Designing a minibinder against a glutaredoxin domain

How does a small protein grip a surface where greasy side chains lie beside charged ones? It has to cover the first kind without leaving the second stripped of water and short of partners. That is the problem posed by this site on a glutaredoxin domain-containing protein from Desulfovibrionales.

The target sequence: MSKIVKVYALSTCIHCKHCKEYLDERGQVYDCVYVDRLSGDERRDTIDAIKKVNPGLSFPTVLVGETAVIGFDKDALEKALED

The starting binder, 74 residues long: MLEFIKEQYELMKEFAKTEEGKKNTSEMKKEFKKLVEEFEKQGASEEELMEAYDLMNKMMVFLLLIEQEVEENN

In silico complex, binder last:
């Protein structure tokens, strides 16, 4: 059973693009949320959720199950995915 | 042109804190994106481009937070 993978991104972020490309090449199923395209209560709730695991509010922020990978850290992401 | 982008980054951040700037966040995002795109077209080194992209990412986060603040005050 695969872990749930969610990528919080900005549509203008090059590191977010590279992160998605890595996951695509790996064949990893993930959901991507572009926070800059959200508005209202949905955006507020999303920002608050990200801050709980990444108080600096930087992008990408990747959740692999309950593990947060801040930024496109390929080694950390690979390790989290192996579990 | 990278120094000009850095200068515009600081100026736009200060403007965004003003009441007029808070009303214009959408336009500021477009203007900063265009500035970085023009820099990209000039054949800048990869190192310079990555620095410009990092500044753009920081600007977009900053403006996102300003927009969130405005929405919460309404």

The binder meets the target through its third helix, which runs from target Ile14 and His15, past Leu57 and Phe59, to Arg43 and Arg44. Every structure and binding effect here is computed, not measured. Each variant is built on the best design so far, and its mutations lie in that third helix unless placed elsewhere.

What does E72R do, reversing the charge of a glutamate that only grazes target Arg44? The variant ranks about the same and is set aside. The arginine forms a salt bridge with target Asp48, but binder Lys29 now lies near target Arg43, and their repulsion may offset the gain.

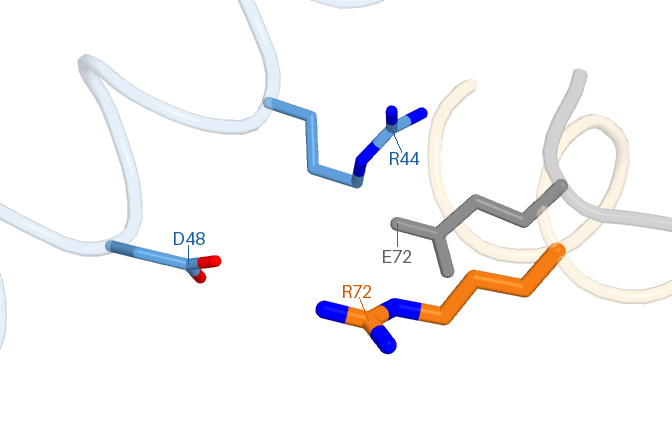
E72R near target Arg44 and Asp48, with the old side chain gray, the new one orange and target residues blue. Here and below, any dashes link polar atoms that lie close in one sampled model; a bond that most other predictions lack is treated as absent in the text.

What about N57Y with V61E, where the asparagine rests on target Cys13 and the valine on target Leu57 and Phe59? Predicted affinity is far lower, and the model cannot place the binder reliably. A charge against hydrophobic residues is one plausible cause, and crowding by tyrosine another.

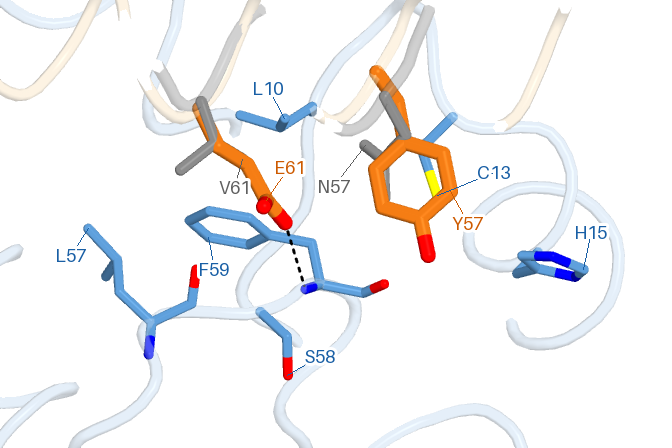
N57Y and V61E beside target Cys13, Leu57 and Phe59.

Binder Met50 skims target Ile14 and His15, while Glu71 hydrogen-bonds to the backbone of target Gly40 and pairs with target Arg43. How do M50I and E71K fare together? They underperform in silico, leaving the pose uncertain. Lysine may be repelled by the arginine, though neither mutation is tested alone.

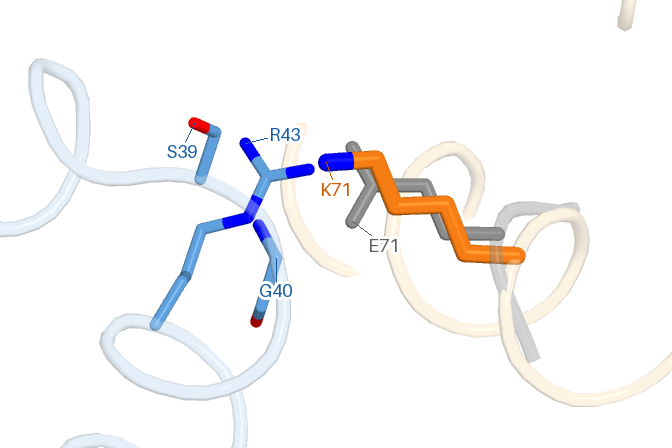
E71K, overlaid on the earlier design's pose, near target Gly40 and Arg43.

And M50F alone, at that same light contact? The ranking hardly moves, so methionine stays. The ring settles against target His15 while binder Asp54 loses its hydrogen bond to that histidine, apparently an even trade.

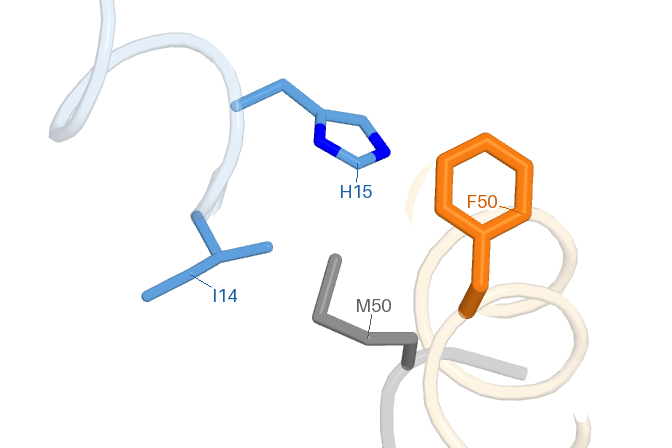
M50F beside target Ile14 and His15.

Binder Gln68 hydrogen-bonds to target Arg43 and leans on target Arg44 and Ile47. What if Q68Y is joined by E71T, which removes the glutamate paired with that Arg43? Predicted affinity is essentially unchanged, and neither is kept. Tyrosine retains the packing and hydrogen-bonds to target Asp48, and both new residues hydrogen-bond to target Arg44. These bonds may simply replace those lost.

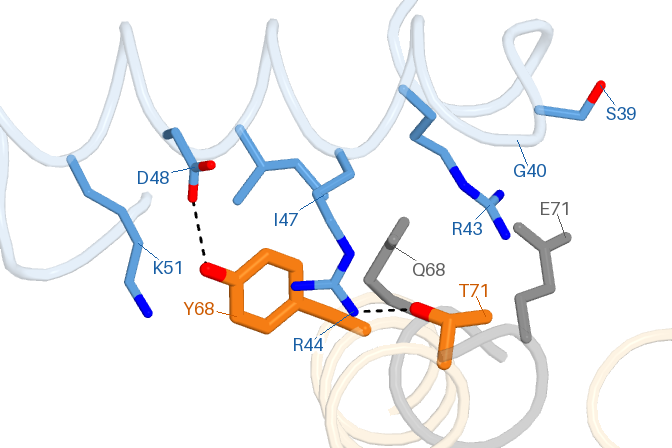
Q68Y and E71T among target Arg43, Arg44, Ile47 and Asp48.

How does the site respond to M60E with V61Y, replacing a methionine that brushes target Leu10 and Thr12 and the valine on target Leu57 and Phe59? By the model, this variant is far less likely to bind, and no dependable pose emerges. Both mutations bring polar groups to a partly greasy surface, which could be costly.

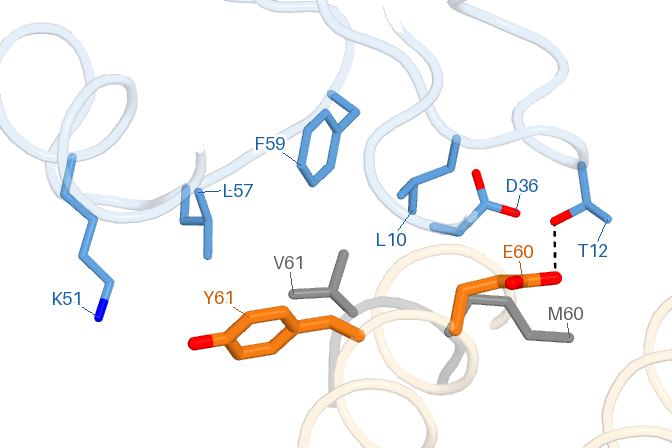
M60E and V61Y near target Thr12, Asp36, Leu57 and Phe59.

Binder Leu64 lies against target Arg43 and Ile47, and Glu71 pairs with the same arginine. What happens when L64Q and E71N turn both into amides? The variant ranks far worse, with no trustworthy placement. Since the glutamate has already been replaced without a net penalty, suspicion falls on the lost hydrophobic leucine, without proof.

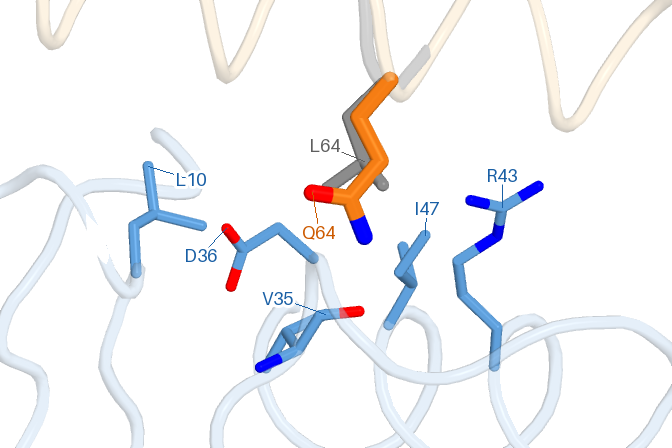
L64Q, overlaid on the earlier design's pose, near target Arg43 and Ile47.

What of Y53H and N57D, at residues touching target Ile14 and Cys13 respectively? The pair outperforms the starting binder in silico and becomes the best design so far. Both residues keep their partners, so the contacts do not explain the gain.

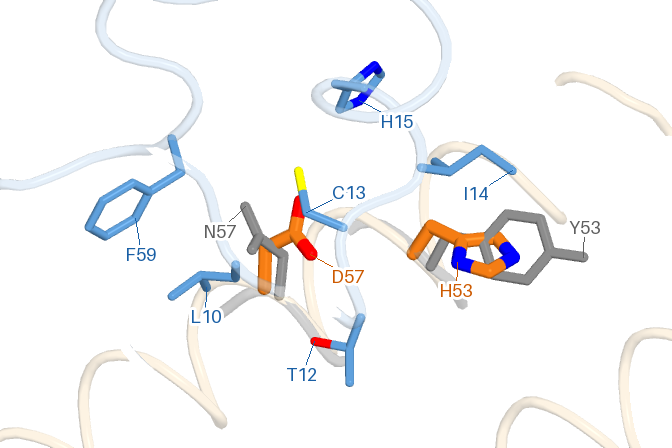
Y53H and N57D beside target Cys13, Ile14 and His15.

How does V61H fare, putting an imidazole where valine meets target Leu57 and Phe59? It is predicted to impair binding severely, and the pose becomes unreliable. This mutation comes alone, and suggests that the hydrophobic patch tolerates a polar ring poorly.

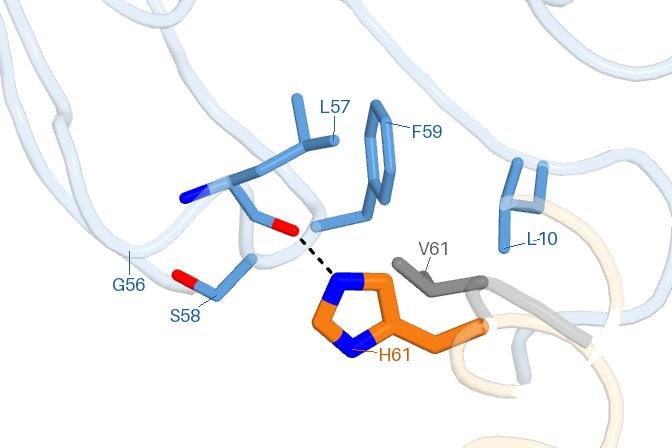
V61H beside target Leu57 and Phe59.

What if V61W offers that patch a larger, greasier ring in place of valine? The variant ranks worse, though the drop is smaller than with histidine. Tryptophan keeps both contacts and also reaches target Ile47. Its hydrophobicity probably suits the patch better than its bulk does.

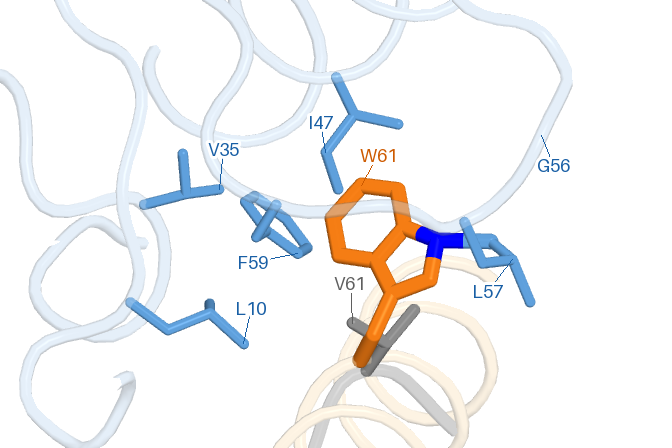
V61W among target Ile47, Leu57 and Phe59.

And a tryptophan through E71W, replacing the glutamate that holds target Gly40 and Arg43? Predicted affinity is higher, and the mutation is carried forward. The indole lies against target Gly40 and Asp41, binder Gln68 shifts its packing from target Arg44 to Arg43, and binder Lys29 approaches that Arg43. Glycine leaves backbone accessible to a flat ring, and covering it may be worth more than an exposed salt bridge.

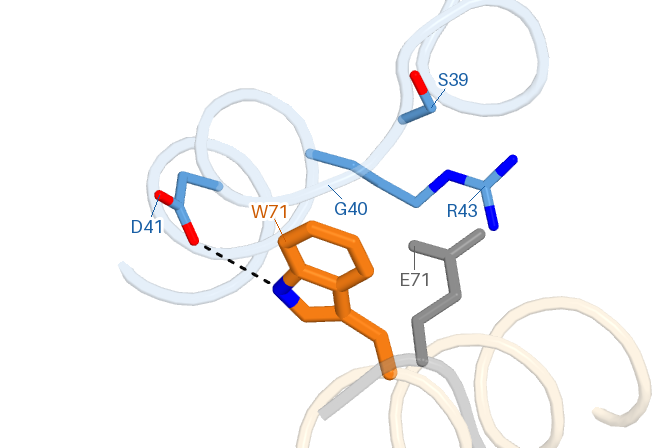
E71W near target Gly40, Asp41 and Arg43.

Binder Ala44 sits in a loop with no steady target contact, while Leu64 now touches target Val35, Asp36, Arg43 and Ile47. What follows from A44G with L64I? The variant ranks better, and both mutations stay. Isoleucine keeps only target Asp36 and Arg43 as partners. Its shape may fit better, or glycine may relax the loop; the contacts do not settle it.

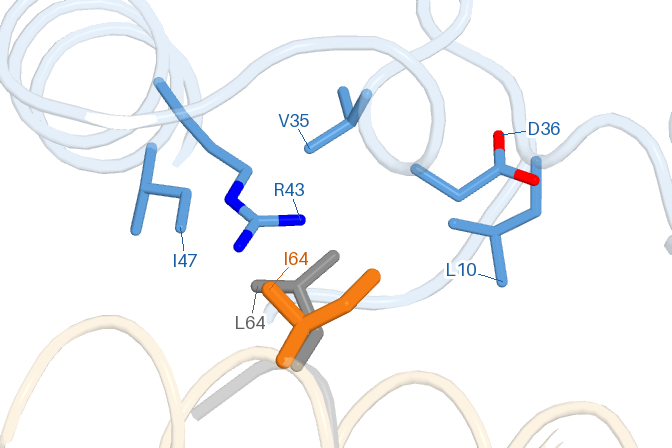
L64I among target Val35, Asp36, Arg43 and Ile47.

How do D57Y and E67Y fare, replacing the aspartate on target Cys13 and a glutamate paired with target Arg43? They underperform heavily in silico, yielding no convincing complex. Tyrosine may again be too large beside the cysteine, though removing the salt bridge could also matter.

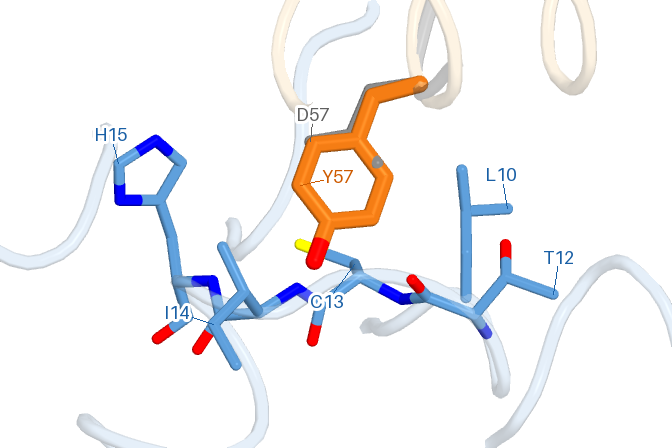
D57Y, overlaid on the earlier design's pose, near target Cys13 and His15.

What about D57W at that cysteine contact, together with Q68S, which shortens a glutamine now hydrogen-bonded to target Gly40 and Arg43? The model finds binding far less likely and cannot settle on a pose. Crowding at binder position 57 would fit this result too, as would lost hydrogen bonds.

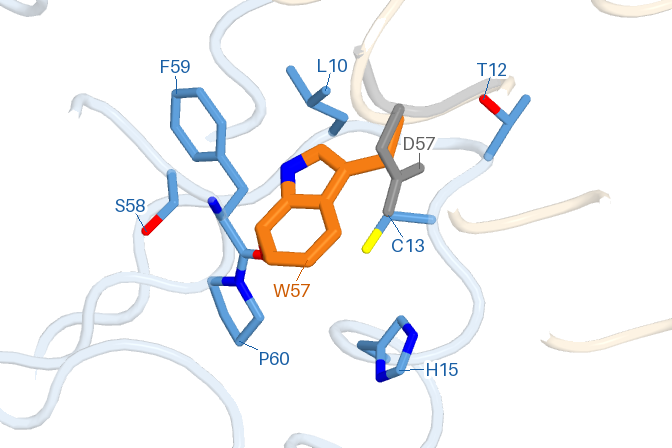
D57W near target Cys13, His15 and Phe59.

Binder Ile64 rests on target Asp36 and Arg43, and Trp71 on target Gly40 and Asp41. What if I64L and W71E restore the original residues? Predicted affinity is much lower. Leucine regains its wider contacts and glutamate its salt bridge, so having more partners need not mean a better fit. Losing tryptophan probably contributes, given its earlier effect alone.

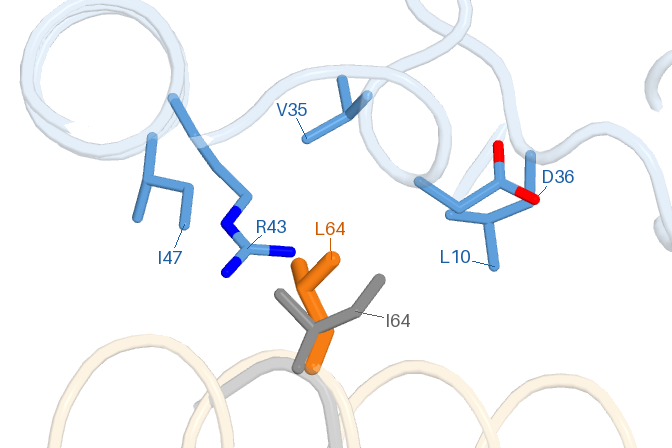
I64L among target Val35, Asp36, Arg43 and Ile47.

And if I64L comes instead with E72K, replacing a glutamate that pairs with target Arg44 but sits near target Asp41? This variant ranks far worse. Leucine touches only target Arg43 and lysine finds no steady partner. Binder Gln68 also loses its hydrogen bonds, and binder Val61 its contact with target Leu57, suggesting a shifted helix for which either mutation could be responsible.

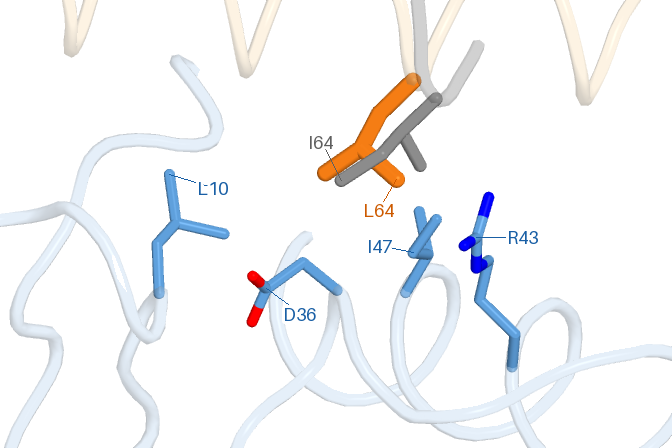
I64L near target Asp36, Arg43 and Ile47.

Binder Phe39, in the second helix, makes no lasting target contact, and Met56 just reaches target Thr12. What do F39L and M56L bring? They are predicted to improve binding and are kept. Binder Leu56 now sits against target Thr12, and binder Met60 gains contacts with target Thr12 and Asp36. The helix may seat more snugly, though the credit cannot be divided.

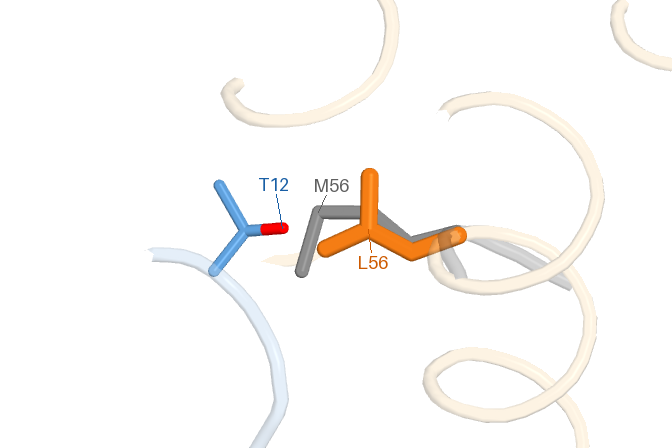
M56L beside target Thr12.

That variant is the best overall, carrying F39L, A44G, Y53H, M56L, N57D, L64I and E71W. It ranks far better than the start, and its interface is predicted with confidence.

Its sequence: MLEFIKEQYELMKEFAKTEEGKKNTSEMKKEFKKLVEELEKQGGSEEELMEAHDLLDKMMVFLILIEQEVWENN

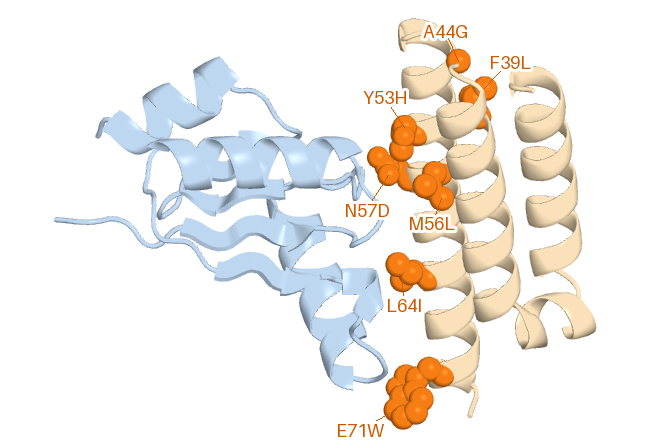
The final complex, with the target pale blue, the binder pale orange and side chains that differ from the start as orange spheres.

So what does this target want? The predictions favor a helix with compact hydrophobic residues at its center: Val61 on target Leu57 and Phe59, Leu65 beside it, and Ile64 against target Asp36 and Arg43. Toward one end they favor His53, Leu56 and a small Asp57 along target Thr12 to Ile14, although these, like Ile64, are only tested in pairs. Toward the other they favor a broad aromatic Trp71 over target Gly40 and Asp41, with polar Glu67, Gln68 and Glu72 retained as partners for the target's arginines.

They disfavor polar or bulky side chains at binder position 61 and, on the weaker evidence of paired mutations, large rings at 57, a polar residue at 64 and lysine at 71. A new salt bridge or hydrogen bond at the rim does not by itself promise higher predicted affinity.